The target is thioredoxin.

Target sequence: MALEITDATFDEVVLKSDKPVVVDFWAAWCGPCRMVGPIIEEVSAEYDGKAVVGKVDVDANQEFAAKYGVRNIPTVLVFKNGEIVNRQVGVSPKKVYTDAIDAVL

Starting nanobody, numbered sequentially along the chain like the target: QVQLVESGGGLVQAGGSLRLSCTASGYTGPIDRFAWYRQAPGKERELVAAILKDGTTTYADSVKGRFTISRDNTKNTVSLQMDSLKPEDTAVYYCNAEVFDPEYISIESFWGQGTQVTVSS

Predicted starting complex, target first:
Amino acid sequence: MALEITDATFDEVVLKSDKPVVVDFWAAWCGPCRMVGPIIEEVSAEYDGKAVVGKVDVDANQEFAAKYGVRNIPTVLVFKNGEIVNRQVGVSPKKVYTDAIDAVL
Amino acid sequence: QVQLVESGGGLVQAGGSLRLSCTASGYTGPIDRFAWYRQAPGKERELVAAILKDGTTTYADSVKGRFTISRDNTKNTVSLQMDSLKPEDTAVYYCNAEVFDPEYISIESFWGQGTQVTVSS
């Protein structure tokens, strides 16, 4: 199950992680976000122990969406060693996310 | 290009009322969601109220029963009626509009410049 990431936990969970981190920026009212959510949960299960997979609710947590210029939701960012290594705006197939993780394992 | 213009801010005594208004221009389709956020000095910006195009509303716990969000879809205008104002409501209030982007199958966010609301005790 994907982690809930907040403004308070983002630094420790995402930026200081020694594993790749997949972050889904979303909101409950967002229709396209509901298409990505199930995909992110599948990725979370498949990469357990290899990558951290989490979600940021942008209605409650605005700091890092603003910092990384997230103007569209869903947006999925992949981090490695505190840096963005992949950025997917809008709905994408699962393979796009898994390829991005595999490239930085 | 969506442009948002806020109005209605100002100085008011505690217990008073203000009505904020925001009009979206440069967009011909329906606005999926309007919202009001606020940011007090030294604090993070927070969601105050939101309204979807179907009329569904959401409010922060701190403003429930005192604030009412409404929208006029023919004018692409959102309003926030703020009653029983408290000094804690002092902040810059930002209008936010969210629109569907078919290019990326996503929702894109647009913001106004903010309007100051000051509630004196």
């Amino acid at each position: 199950m994907a982690l809930e990431i907040t403004d308070a936990t983002f630094d420790e969970v995402v930026l200081k992680s020694d594993k790749p981190v997949v972050v889904d920026f979303w909101a409950a009212w967002c229709g396209p976000c509901r298409m990505v959510g199930p995909i992110i949960e599948e990725v979370s299960a498949e990469y357990d122990g290899k990558a951290v997979v989490g979600k940021v609710d942008v209605d409650a947590n605005q700091e890092f969406a603003a910092k990384y210029g997230v103007r569209n939701i869903p947006t999925v960012l992949v981090f490695k060693n505190g840096e963005i290594v992949n950025r997917q705006v809008g709905v994408s197939p699962k393979k796009v996310y898994t390829d991005a993780i595999d490239a930085v394992l | 290009q969506v442009q948002l213009v806020e109005s209605g801010g100002g100085l008011v005594q505690a217990g008073g009322s203000l009505r904020l208004s925001c009009t979206a221009s440069g967009y011909t389709g329906p606005i999926d969601r309007f919202a009001w956020y606020r940011q007090a000095p030294g604090k993070e910006r927070e969601l105050v109220a939101a309204i979807l195009k179907d009329g569904t509303t959401t409010y922060a716990d701190s403003v429930k029963g005192r604030f009412t969000i409404s929208r006029d879809n023919t004018k692409n205008t959102v309003s926030l009626q703020m009653d029983s104002l408290k000094p804690e409501d002092t902040a810059v209030y930002y209008c936010n509009a969210e629109v569907f982007d078919p290019e990326y199958i996503s929702i894109e966010s647009f913001w106004g410049q903010g309007t100051q609301v000051t509630v004196s005790s």

Every structure and binding outcome here is a computed estimate, and none was measured.

The first round swapped binder Ser106 to His, which was predicted to be a large setback for binding. This CDR3 serine had hydrogen-bonded to target Asn72, and with histidine the complex could not be modelled reliably. The ring may have been too bulky for the site.

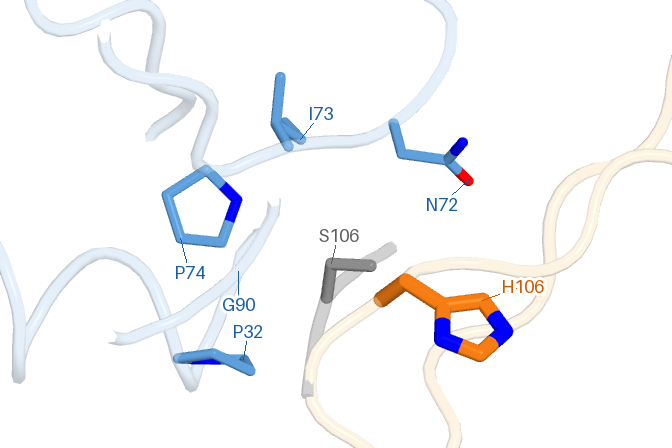
Ser106 to His near target Asn72 and Pro74, with the old side chain gray, the new one orange and the target blue. These views use one predicted model apiece and draw its polar contacts as dashes; some don't hold up in repeat predictions, and the text doesn't count them.

With Leu52 to Asn and Tyr104 to Ile, the binder was expected to come out behind the best design so far. In CDR2, Leu52 had rested against target Trp29, which the polar asparagine only grazed. In CDR3, Ile104 kept the tyrosine's packing against target Val89 and its backbone hydrogen bond to Val91, but binder Asp101 lost its hydrogen bond to target Asn72. Either swap could have been responsible.

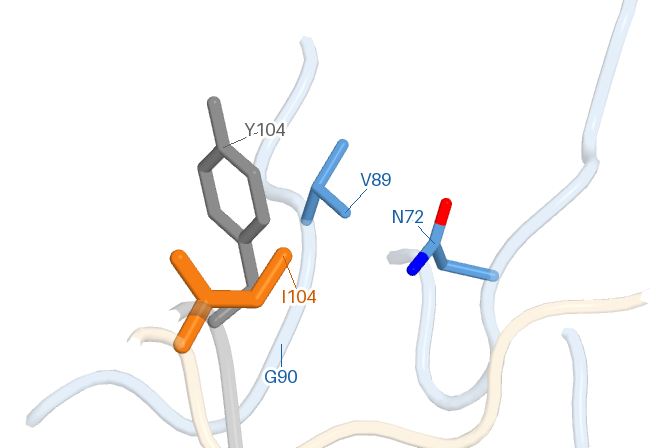
Tyr104 to Ile beside target Asn72, Val89 and Gly90.

Assessed with Leu52 to Phe and Ser106 to Asn, the binder was predicted to underperform the best design so far by a wide margin. No dependable binding arrangement emerged. Losing the serine's fit against target Asn72 was a plausible cause, though a larger residue beside target Trp29 could also have contributed.

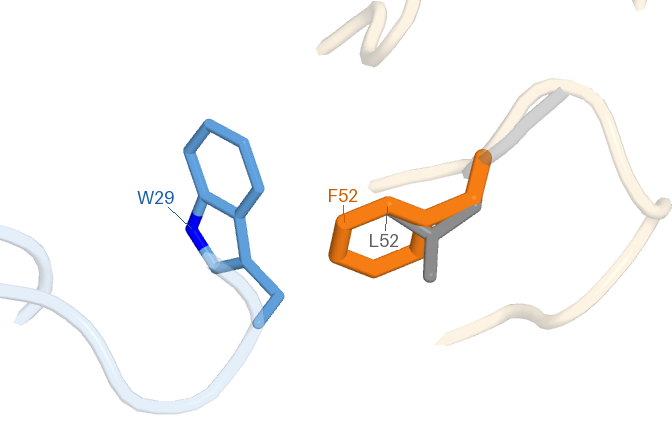
Leu52 to Phe near target Trp29, overlaid on the earlier design's pose.

The variant pairing Ser106 to Phe with Ile107 to Val was modelled as binding much less tightly, and its placement on the target was uncertain. Binder Ile107 had lain against target Trp29, Cys30 and Pro32, with a backbone hydrogen bond to Ile73. Valine offered less reach, while phenylalanine put bulk where serine had hydrogen-bonded. Their effects could not be separated.

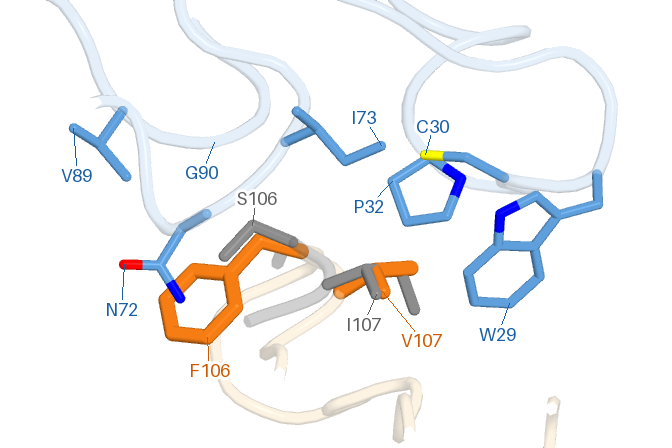
Ile107 to Val and Ser106 to Phe among target Trp29, Cys30, Pro32, Asn72 and Ile73.

Introduced into CDR1, Arg33 to Tyr was a major predicted setback. The arginine had both leaned against target Trp29 and formed a salt bridge with Asp59, and the variant had no trustworthy docked structure. Tyrosine can pack against a tryptophan but cannot pair charges with an aspartate, so the positive charge probably mattered.

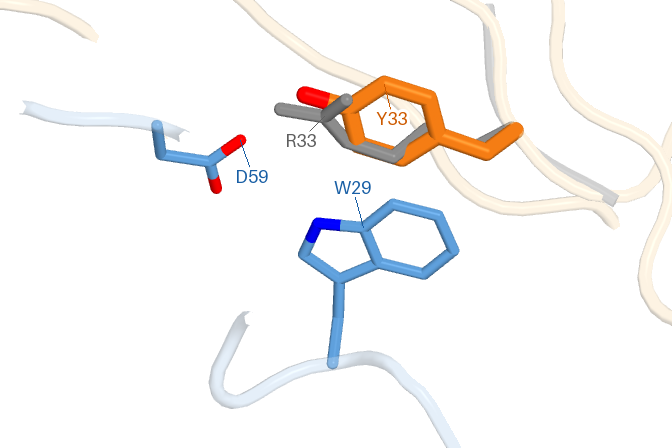
Arg33 to Tyr near target Trp29 and Asp59, overlaid on the earlier design's pose.

The next round combined Glu98 to Tyr with Tyr104 to His, and was expected to finish ahead of the best design so far. In CDR3, Glu98 had touched target Trp29, and the tyrosine also reached Ile73, plausibly suiting that nonpolar surface better than a carboxylate. His104 preserved the contacts with target Val89 and Val91. Binder Ser109 gained further hydrogen bonding to target Arg71, while binder Leu47 slipped off target Asp59. Neither swap could be credited alone, and both were carried forward.

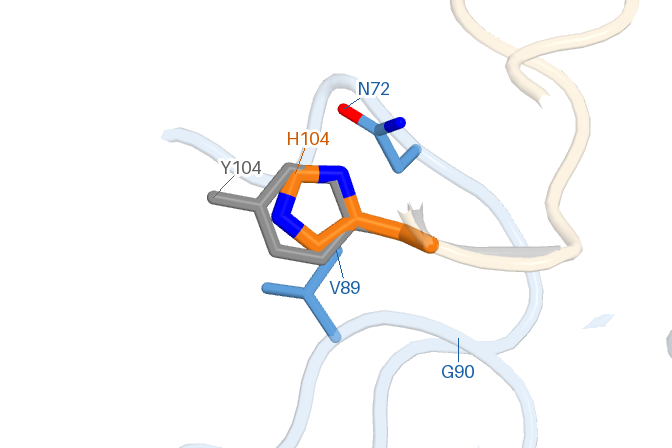
Tyr104 to His beside target Asn72, Val89 and Gly90.

Given Arg33 to Trp and Phe100 to Leu, the binder was predicted to fall far short of the new best design. Its position on the target could not be settled. Phe100, in CDR3, had only brushed target Pro32 in the parent, so removing the arginine's salt bridge to target Asp59 seemed the likelier cause.

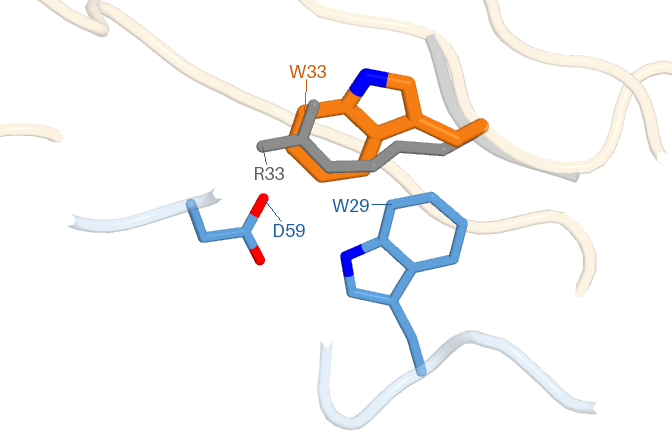
Arg33 to Trp near target Trp29 and Asp59, overlaid on the earlier design's pose.

Taken alone, Ile107 to Gln was modelled as binding much more tightly than the best design so far. The isoleucine had by then been touching target Trp29 and Pro32, whereas glutamine lay against Trp29 and Cys30, keeping the backbone hydrogen bond to Ile73. Binder Trp111, in the framework, also met target Gln62. A flexible, unbranched chain may have fitted better, although the contacts hardly explained so large a gain. Gln107 was kept.

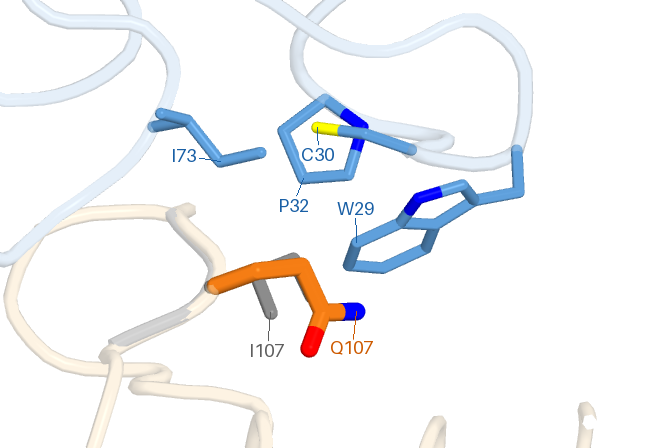
Ile107 to Gln among target Trp29, Cys30, Pro32 and Ile73.

Together, His104 to Tyr and Ser106 to Gly were a predicted setback. The restored tyrosine made the same contacts with target Val89 and Val91 as histidine. Glycine, lacking a hydroxyl, gave up the hydrogen bond to target Asn72 and only skimmed Pro32, Ile73 and Pro74, which made it the likelier cause.

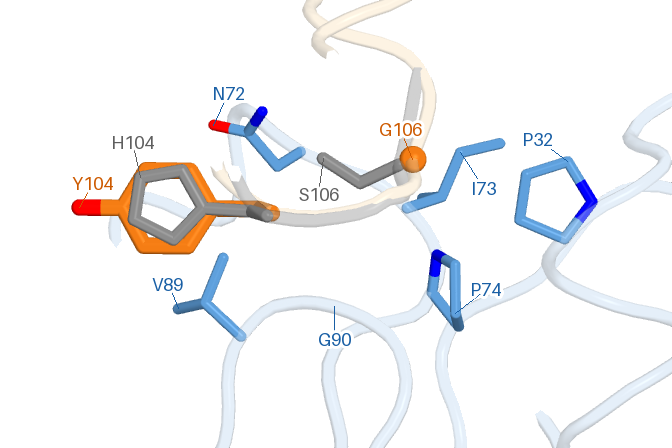
His104 to Tyr and Ser106 to Gly near target Asn72, Pro74 and Val89.

Phe100 to Leu on its own was expected to trail the best design so far. In this parent the phenylalanine sat against target Pro32, which leucine scarcely reached. Aromatic rings stack well on proline, and the smaller side chain probably lost that benefit.

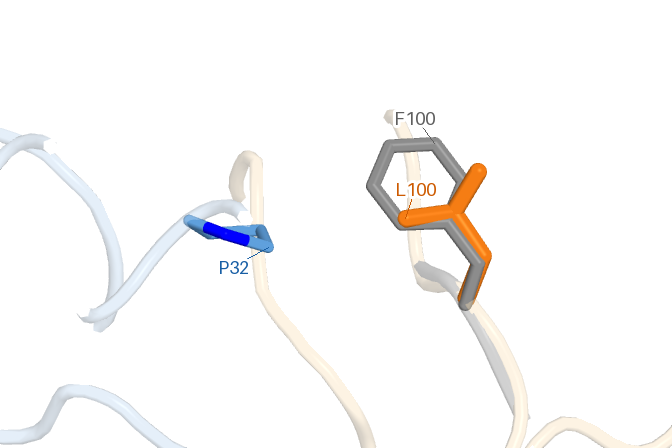
Phe100 to Leu beside target Pro32.

With Leu52 to Glu and Ile105 to Leu, the binder was predicted to perform about like the best design so far. Glutamate made only faint contact with target Trp29, where leucine had packed. In CDR3, Ile105 had touched target Pro32 and Val91, and Leu105 retained only Val91. The contacts did not explain why these losses cost so little, and neither swap was kept.

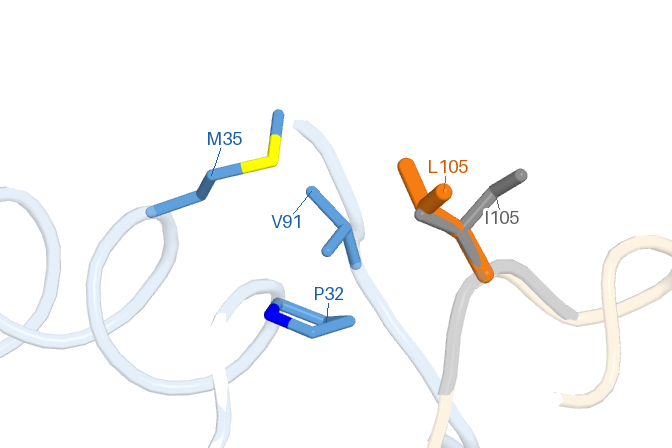
Ile105 to Leu near target Pro32, Met35 and Val91.

The variant carrying only Ser106 to Gly was modelled as binding less tightly. The hydrogen bond to target Asn72 vanished again, and binder Phe100 came away from target Pro32. Glycine was thus enough to cause a predicted loss without the swap at 104. Since larger residues had also fared badly, the site seemed to need both small size and a hydroxyl.

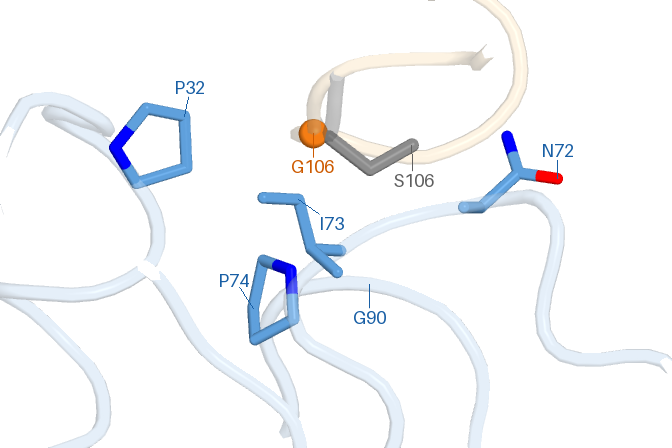
Ser106 to Gly near target Pro32, Asn72, Ile73 and Pro74.

Introduced into CDR3, Asp101 to Leu was a severe predicted setback. The aspartate had hydrogen-bonded to target Asn72, while leucine, similar in shape but nonpolar, hardly met it. This suggested that Asn72 needed polar partners at both binder positions 101 and 106.

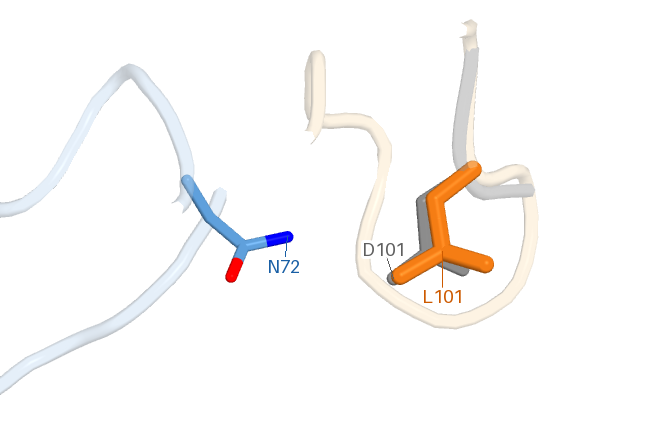
Asp101 to Leu beside target Asn72.

A round with Arg33 to Pro and Leu52 to Lys was expected to come out far behind the best design so far. Both new residues still contacted target Trp29, but the salt bridge to Asp59 was gone. Binder Tyr37 also parted from target Gln62, and binder Gln107 from target Cys30. A positive charge at 52 apparently could not stand in for the arginine's.

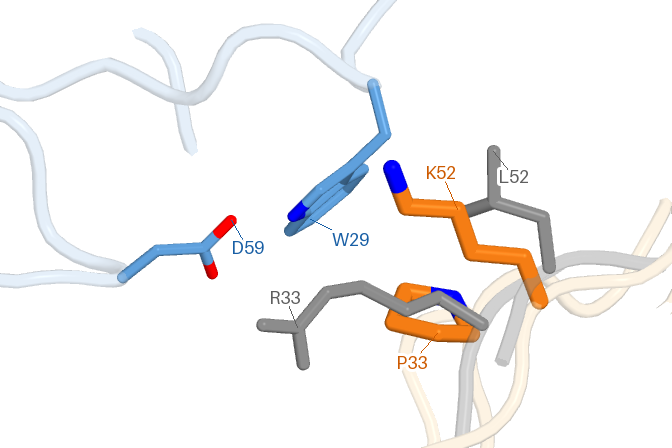
Arg33 to Pro and Leu52 to Lys near target Trp29 and Asp59.

Assessed with Arg33 to Thr and Gln107 to Tyr, the binder was predicted to do far worse than the best design so far. Threonine lost the salt bridge and most of the contact with target Trp29. Tyr107 added target Pro32 to the glutamine's contacts, but binder Phe100 lost Pro32, and binder His104 and Ile105 lost their hold on target Val91. The ring may have crowded the loop, though the missing arginine could have sufficed.

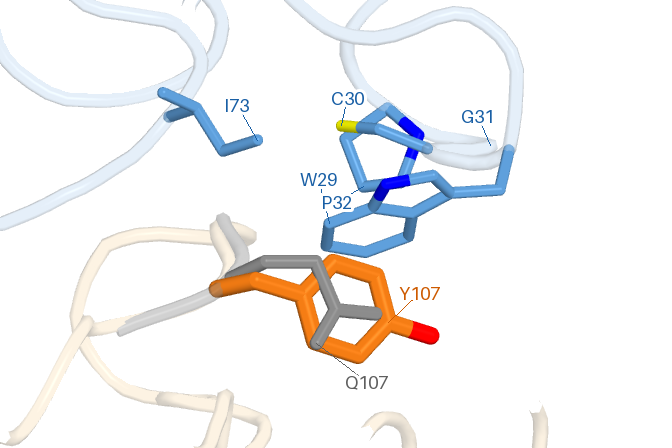
Gln107 to Tyr among target Trp29, Cys30, Pro32 and Ile73.

The variant with Ile105 to Phe and Ser109 to Ala was modelled as binding more tightly than the best design so far. Phenylalanine kept the contacts with target Pro32 and Val91 and extended to Met35, covering more nonpolar surface. Ala109 lost the serine's packing against target Arg71 but retained the backbone hydrogen bond. Binder Phe100 left target Pro32, and binder His104 lost its backbone bond to target Val91. The added coverage may have outweighed these losses, but the swaps were not separated. Both were carried forward.

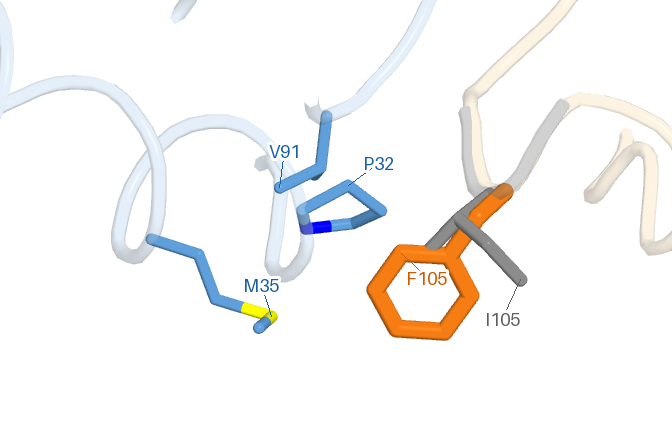
Ile105 to Phe near target Pro32, Met35 and Val91.

Made together, Tyr98 to Ser and Phe105 to Ile were predicted to be about neutral for binding. Ser98 still touched target Trp29 but not Ile73, and Ile105 gave up target Met35. Binder Tyr37, Glu108 and Trp111 lost interactions with target Asp59, Arg71 and Gln62, respectively. In exchange, binder Phe100 returned to target Pro32, and binder residues 104 and 105 formed backbone hydrogen bonds with target Val91. These changes may have cancelled, and the swaps were not kept.

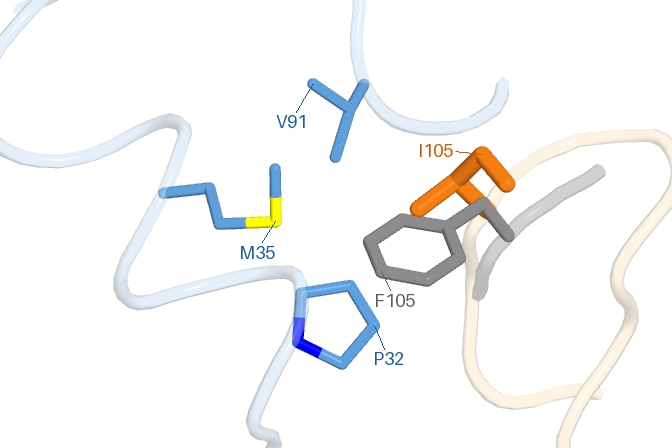
Phe105 to Ile near target Pro32, Met35 and Val91.

The best design overall carried Glu98 to Tyr, Tyr104 to His, Ile105 to Phe, Ile107 to Gln and Ser109 to Ala. It had a confidently modelled interface and was predicted to bind far better than the starting nanobody.

Final sequence: QVQLVESGGGLVQAGGSLRLSCTASGYTGPIDRFAWYRQAPGKERELVAAILKDGTTTYADSVKGRFTISRDNTKNTVSLQMDSLKPEDTAVYYCNAYVFDPEHFSQEAFWGQGTQVTVSS

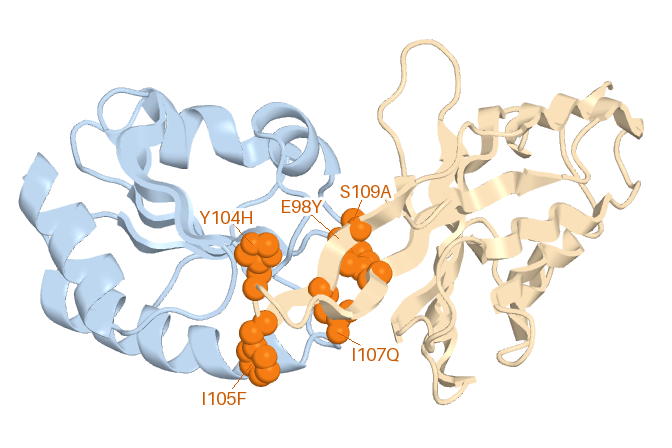
The final complex, with the target pale blue, the binder pale orange and side chains that differ from the start as orange spheres.

Against thioredoxin, the predictions favored a long, positive arginine at binder position 33, spanning target Trp29 and Asp59, and polar partners for target Asn72 in binder Asp101 and the small Ser106. Glutamine at 107 gave the clearest single gain, lying against target Trp29 and Cys30 while the CDR3 backbone bonded to target Ile73 and Arg71.

The predictions also leaned toward aromatic residues at binder position 98, against target Trp29 and Ile73, and at 105, against target Pro32, Met35 and Val91. Both arrived with other swaps, however, and could be replaced together at little predicted cost. Phenylalanine was preferred to leucine at 100 while it touched target Pro32. The changes to avoid were removing Arg33, making position 101 nonpolar, and either enlarging Ser106 or stripping its hydroxyl.